# Side-chain replacements in a minibinder against a DUF4097 domain-containing protein

The starting design is a helical minibinder of 65 residues that rests against β-strands of a DUF4097 domain-containing protein. All structures and binding outcomes here are computed from modeled complexes, not measured.

Target sequence: MAQKLIQKEFSSEEIHTLSIVDNAIYKITIYSSEEKNLKVLVHVSGEHSESMIIEEKISEETLELKTGFIPFIILENDKLAAHKVMAVEMEIVIPKTMSIEIKSVLASLETTGAIKNLAVSLENGSCVLNDFSGNAHLKTAAGNITVFAETSVSGKAISELGIVENELFSDGKFFVEAESINGNIKLLQTK

Starting design: PTDEEIADAFLRYVRENGYDVEELKNPVPLMAVFILFTQEFPEYEVNPRTKWRILKIARERLKQQ

Backbone model:
Amino acid sequence: MAQKLIQKEFSSEEIHTLSIVDNAIYKITIYSSEEKNLKVLVHVSGEHSESMIIEEKISEETLELKTGFIPFIILENDKLAAHKVMAVEMEIVIPKTMSIEIKSVLASLETTGAIKNLAVSLENGSCVLNDFSGNAHLKTAAGNITVFAETSVSGKAISELGIVENELFSDGKFFVEAESINGNIKLLQTK
Amino acid sequence: PTDEEIADAFLRYVRENGYDVEELKNPVPLMAVFILFTQEFPEYEVNPRTKWRILKIARERLKQQ
Repeated sequence: MAQKLIQKEFSSEEIHTLSIVDNAIYKITIYSSEEKNLKVLVHVSGEHSESMIIEEKISEETLELKTGFIPFIILENDKLAAHKVMAVEMEIVIPKTMSIEIKSVLASLETTGAIKNLAVSLENGSCVLNDFSGNAHLKTAAGNITVFAETSVSGKAISELGIVENELFSDGKFFVEAESINGNIKLLQTK
Repeated sequence: PTDEEIADAFLRYVRENGYDVEELKNPVPLMAVFILFTQEFPEYEVNPRTKWRILKIARERLKQQ
């Protein structure tokens, strides 16, 4: 079985925002914690998993992460290999005070815990926030959005073609805005 | 199985495979080993929220050693 586990750690002293703009990761999981550092685990499985790398760039207190391949190993002769399935999952442990931006055609997102600011734009994937407190702007095209929020959170939701259920009417200090084209949206209290 | 039972099984796996306990007090190496554990014992796969709870239990127990 071909697989690769990539572990990265970044100091929160230099990073205010985590930005993931990537179309190869199919599942992103975020756990917020009392830890001060940003920690990332990437699990790559499938043929050619050993060729996958995580590109990282820090600019103006933003850490940008995206997938990449070792360039000279993946040349013209990889056209046949491009039909092989590769699964890329990312798990992230973040400080609660961080801002997070995610944009992906492919990925689904699941979070657990408080996140100060969260901006998400997904095309095919769904978004689930568990035990959530914080500010969020969540957009999907096809995928559903489900938020289980703490009592301090109010919410607004609009779906063009999906069903909307919104239980977040309080005047909380945090705000969740959810939008979808085709997805169902549920903004619920954490049980 | 309960969260505690899965944490027990996971920590036995850690000991039997000789992983460095000090490194596993850090959540990322701990998460990485948990992936390998559930690949070998798929009956212990759980959703992310439950997984995080189990990892907290395991991490707490490792810190008490």

Binder helix 3 lays P27, V28, M31, A32 and I35 across a surface that includes target Y31, K39, L41, H43 and V93, while its Q39 hydrogen-bonds to target Q3. Helix 4 sets P48 and W52 around target Y31, and its R49, K51 and R59 form salt bridges with target D131, E91 and E35, respectively.

Each trial modifies the best design so far, called the parent sequence. Replacements are always in the binder.

## Trial 1

The predicted effect of Q to E at position 39 on binding is strongly detrimental. Both side chains hydrogen-bond from helix 3 to target Q3, so the contacts do not explain the loss. One possibility is that a charged carboxylate costs more to desolvate here than a neutral amide.

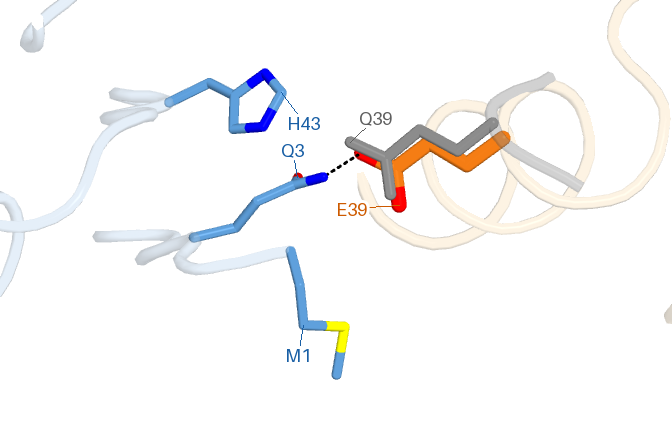
Q to E at position 39 near target M1, Q3 and H43, with the old side chain gray, the new one orange and target residues blue. Only one of the repeated predictions is pictured each time, with dashes for its possible hydrogen bonds; the discussion ignores those that don't recur across predictions.

## Trial 2

Introduced together, V to K at position 28 and I to M at position 35 severely compromise predicted affinity. The variant cannot be placed reliably on the target. In the parent, binder V28 rests against target Q7, K39 and L41, and binder I35 against target H43. A lysine beside target K39 could be repelled, but the methionine may also contribute.

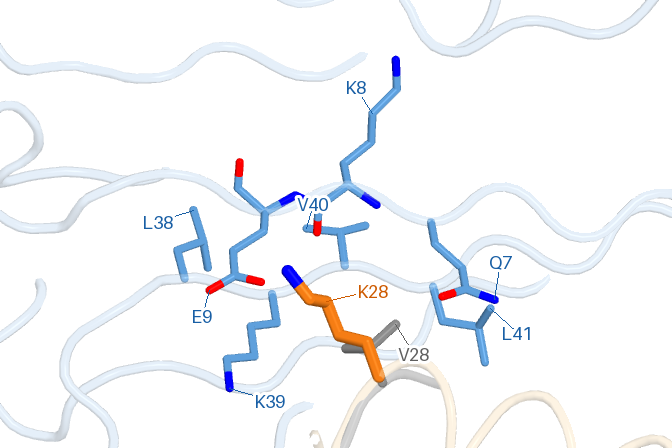
V to K at position 28, overlaid on the parent pose, near target Q7, K39 and L41.

## Trial 3

The variant with I to K at position 35 and R to E at position 59 looks about even with the parent in the predictions. Binder K35 keeps the contact with target H43 and adds a salt bridge to target E89. Position 59 exchanges its salt bridge with target E35 for a like-charge approach, although it no longer puts a positive charge near target K39. Gains and losses may cancel, and neither replacement is kept.

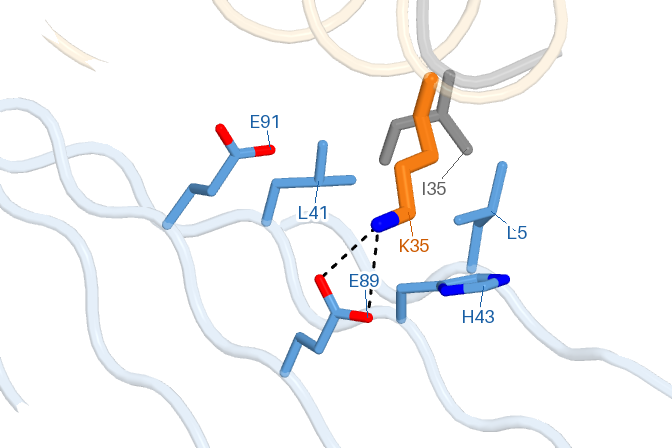
I to K at position 35 near target H43, E89 and E91.

## Trial 4

Relative to the parent sequence, A to L at position 32 with P to K at position 48 is predicted to bind far worse. No dependable binding arrangement emerges. Binder A32 originally sits against target L41, and binder P48 against target T29, Y31 and E110. Either compact residue may occupy a space unsuited to a longer side chain.

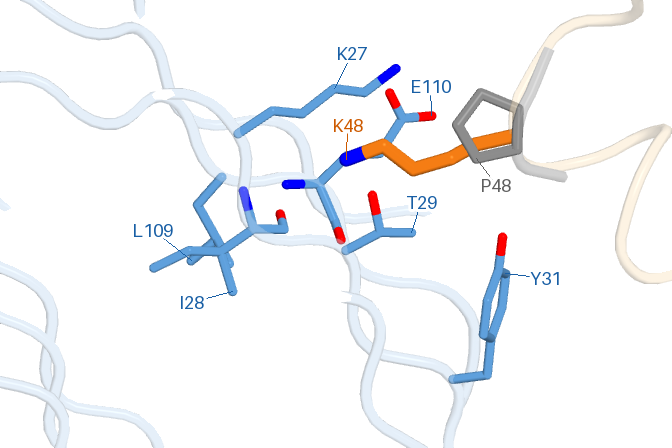
P to K at position 48, overlaid on the parent pose, near target T29, Y31 and E110.

## Trial 5

The variant with A to M at position 32 shows a loss in computed affinity. Alanine touches target L41, whereas methionine also reaches target L5 and Q7. The wider contact brings no benefit, which suggests that helix 3 sits best with a small residue here. That reading also fits the leucine in trial 4.

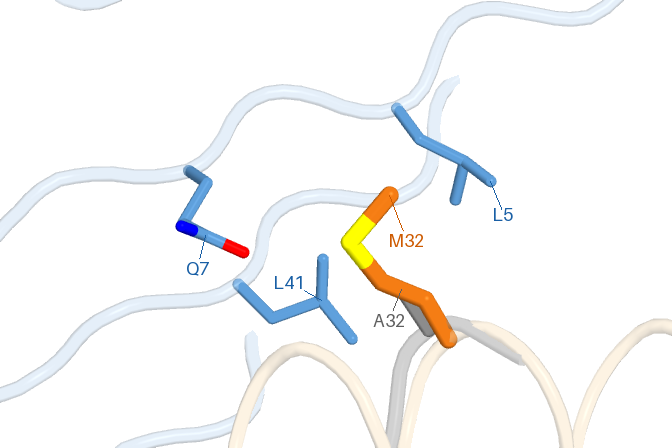
A to M at position 32 near target L5, Q7 and L41.

## Trial 6

With V to A at position 33 and I to L at position 35, the modeled association is stronger than in the parent sequence. Position 33 makes no persistent target contact in either form, and binder L35 meets target H43 as isoleucine did. In helix 4, binder R49 gains packing against target D131. Alanine and leucine both favor helices more than the β-branched residues they replace, which may help, but their contributions cannot be separated. Both are carried forward.

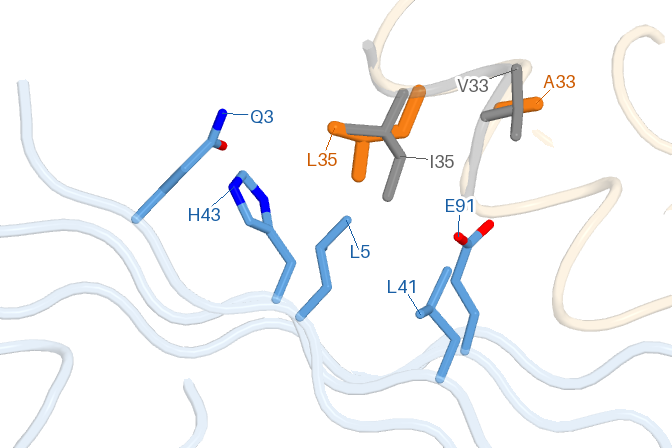
I to L at position 35 and V to A at position 33, with target L5, L41 and H43.

## Trial 7

The predicted effect of P to W at position 27 is strongly favorable. Proline contacts target E35 and K39, while tryptophan keeps K39 and reaches target V93. The large indole plausibly covers nonpolar surface that proline leaves exposed, outweighing a lost contact between binder V28 and target V40. This variant becomes the parent sequence.

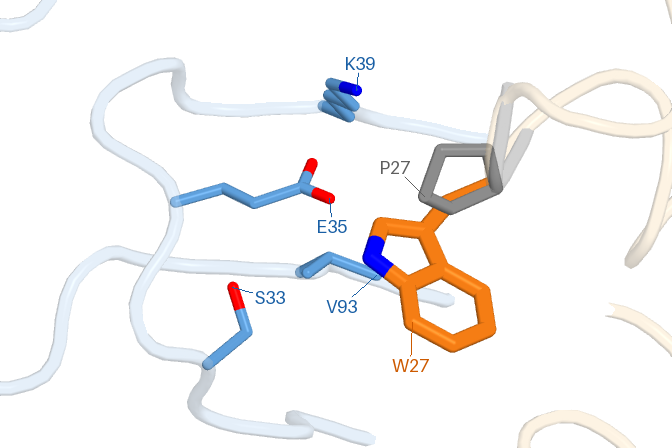
P to W at position 27 near target E35, K39 and V93.

## Trial 8

Introduced into helix 4, R to E at position 49 compromises computed affinity. Arginine lies against target N130 and D131 and forms a salt bridge with the latter. Glutamate retains the N130 contact but places a negative charge beside D131. Turning attraction into repulsion is the likely cause.

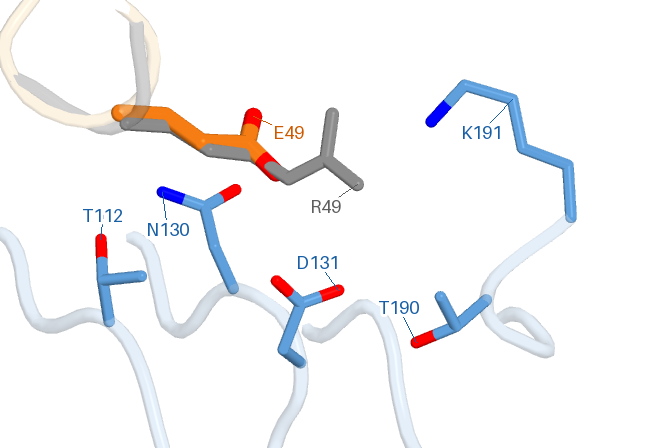
R to E at position 49 near target N130 and D131.

## Trial 9

Combining V to F at position 28 with K to R at position 51 looks like a large step backward in the predictions. The binder's placement becomes uncertain. A phenyl ring may crowd the space that valine fills among target Q7, K39 and L41, while arginine may alter the salt bridge that binder K51 makes with target E91. This trial alone cannot apportion the loss.

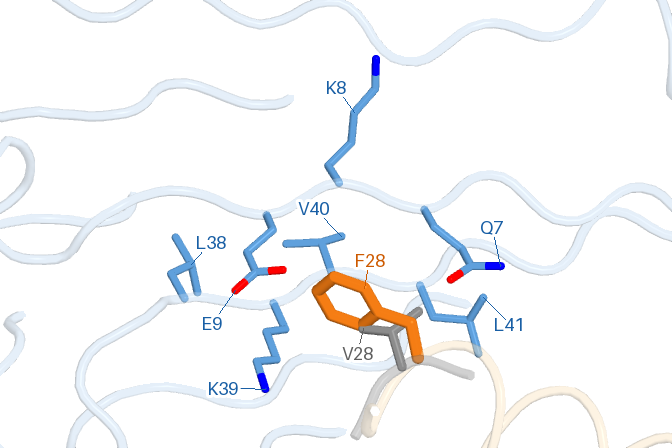
V to F at position 28 near target Q7, K39 and L41.

## Trial 10

Against the parent sequence, L to F at position 36 with K to F at position 51 gives far worse predicted binding. Modeling yields no trustworthy complex. Binder L36 only grazes target Q3, whereas binder K51 pairs with target E91. Phenylalanine cannot supply that charge pairing, although added bulk at position 36 may also matter.

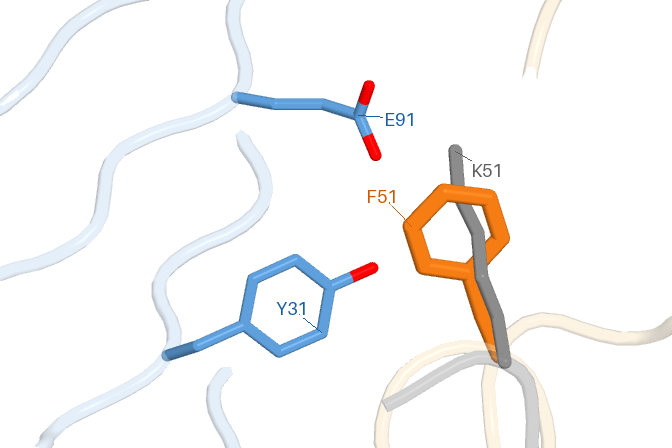
K to F at position 51, overlaid on the parent pose, near target Y31 and E91.

## Trial 11

The variant with V to I at position 28 shows essentially no change in computed affinity. Isoleucine keeps the contacts with target Q7 and K39 but loses target L41. The site appears to tolerate a slightly larger β-branched side chain without rewarding it, and valine stays.

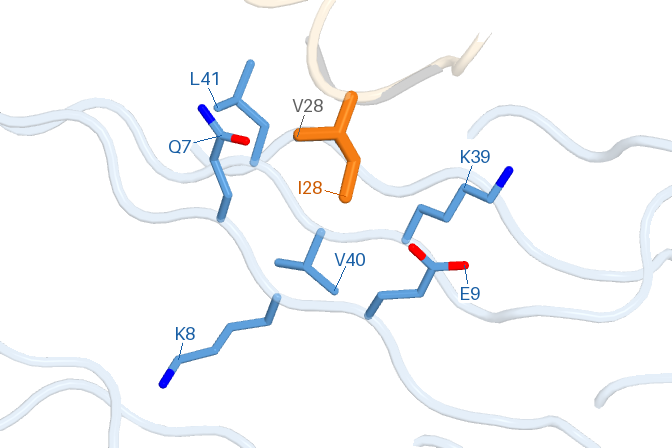
V to I at position 28 near target Q7, K39 and L41.

## Trial 12

With P to D at position 29, the modeled interaction is stronger than in the parent sequence. Both residues merely brush target Q7, and the differences appear elsewhere. Binder N26, in the loop before helix 3, gains hydrogen bonds to target E9 and K39, and binder L35 reaches target L5. Target K39 loses its contact with binder V28 and its proximity to the like-charged binder R59. Aspartate, often favorable near a helix's N-terminus, may let this region settle differently. The replacement is carried forward.

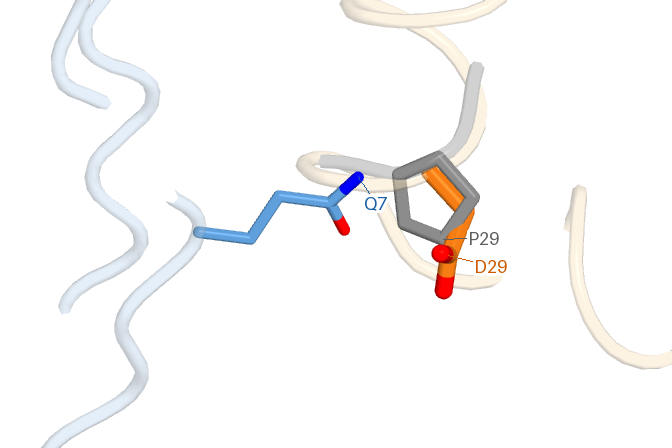
P to D at position 29 near target Q7.

## Trial 13

The predicted effect of W to P at position 27 with I replacing L at position 35 is strongly detrimental. Both positions return to their starting residues. Position 27 trades target V93 for E35 and K39, and position 35 keeps target H43 but loses L5. Binder D29 gains a hydrogen bond to target Q7, but binder N26 loses both of its own, and binder R59 again approaches target K39. The result agrees with the value of tryptophan in trial 7, without isolating that of leucine.

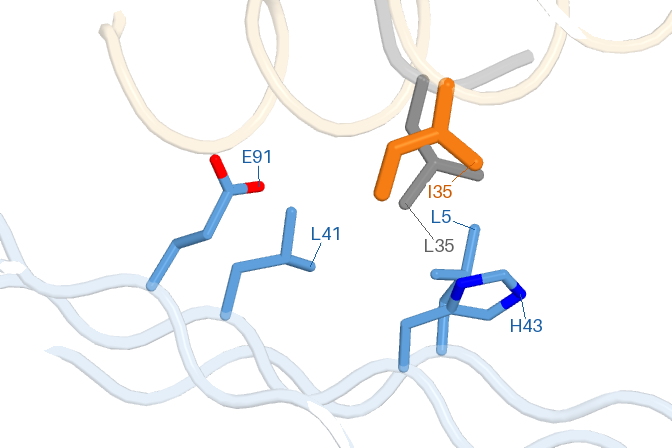
L to I at position 35 near target L5, L41 and H43.

## Trial 14

Introduced alone, K to H at position 51 severely compromises predicted affinity. The salt bridge from lysine to target E91 gives way to a complex with no well-defined arrangement. Histidine is shorter and mostly uncharged at neutral pH, so it probably cannot stand in for that pairing.

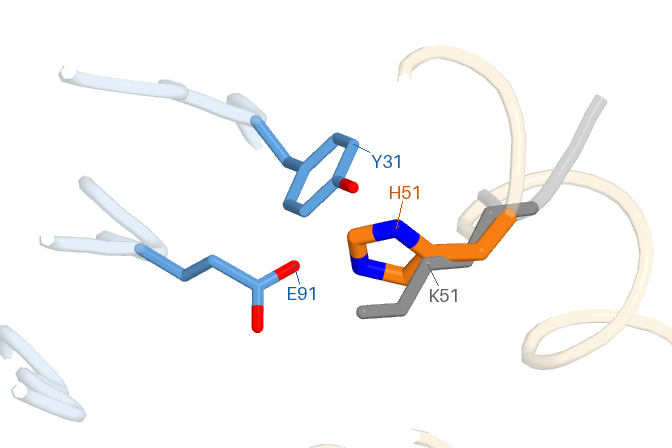
K to H at position 51, overlaid on the parent pose, near target Y31 and E91.

## Trial 15

The variant with N to V at position 26 and W to F at position 52 looks like a major setback in the predictions. Valine cannot make the side-chain hydrogen bonds to target E9 and K39. The smaller ring at position 52 keeps target Y31 but loses V93 and T112. Binder M31 and L35 also lose target Y31 and L5, respectively, although binder V28 regains target K39. Either replacement could account for the decline.

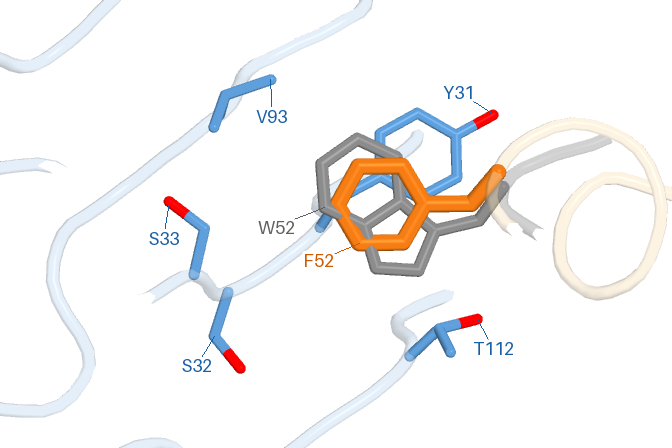
W to F at position 52 near target Y31, V93 and T112.

## Trial 16

Compared with the parent sequence, N to H at position 26 with R to Q at position 59 is predicted to bind far worse. Binder H26 only skims target K39, without either hydrogen bond, and binder Q59 loses the salt bridge to target E35. A new hydrogen bond from binder W27 to target E35 evidently does not compensate. Loss of asparagine is shared with trial 15, which suggests, but does not establish, that it matters.

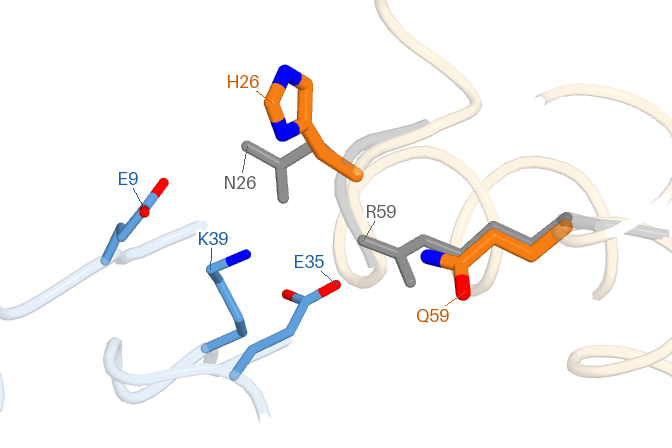
N to H at position 26 and R to Q at position 59, with target E9, E35 and K39.

## Trial 17

The variant with K to R at position 51 shows a loss in computed affinity. Arginine preserves the salt bridge to target E91, so the contacts offer no direct explanation. Considered with the histidine and phenylalanine variants, this suggests that the site prefers lysine's slender shape as well as its charge.

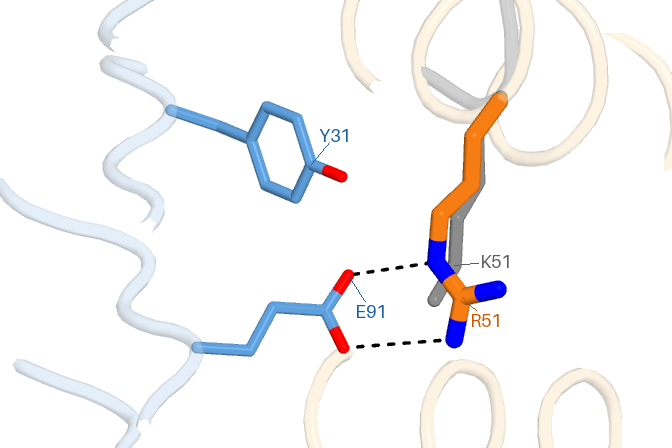
K to R at position 51 near target Y31 and E91.

## Final design

The best design comes from trial 12 and carries P to W at position 27, P to D at position 29, V to A at position 33 and I to L at position 35. It is predicted to bind far better than the starting design, with a confidently modeled interface.

Final sequence: PTDEEIADAFLRYVRENGYDVEELKNWVDLMAAFLLFTQEFPEYEVNPRTKWRILKIARERLKQQ

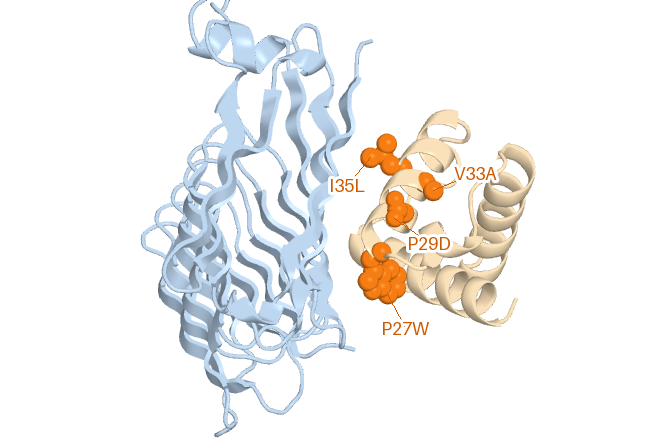
The final complex, with the target pale blue, the binder pale orange and side chains that differ from the start as orange spheres.

## What the predictions favor

The predictions favor a nonpolar face on helix 3 with side chains of well-matched size. Binder position 27 benefits from tryptophan reaching target V93, position 28 accepts valine or isoleucine beside target Q7, and position 32 prefers alanine against target L41. Binder M31 and W52, neither varied alone, cover target Y31 and V93. Binder L35 meets target L5 and H43, and binder P48 meets target T29 and E110.

Among polar residues, the models favor lysine at binder position 51 for target E91, arginine at 49 for target D131 and neutral glutamine at 39 for target Q3. Aspartate at 29 appears to help indirectly, accompanying hydrogen bonds from binder N26 to target E9 and K39. Evidence for N26 itself, and for binder R59 opposite target E35, comes only from paired replacements.

The predictions argue against glutamate at binder positions 39 and 49, added bulk at 32, a return to proline at 27 and every tested substitute for lysine at 51. With less certainty, they also disfavor lysine or phenylalanine at 28.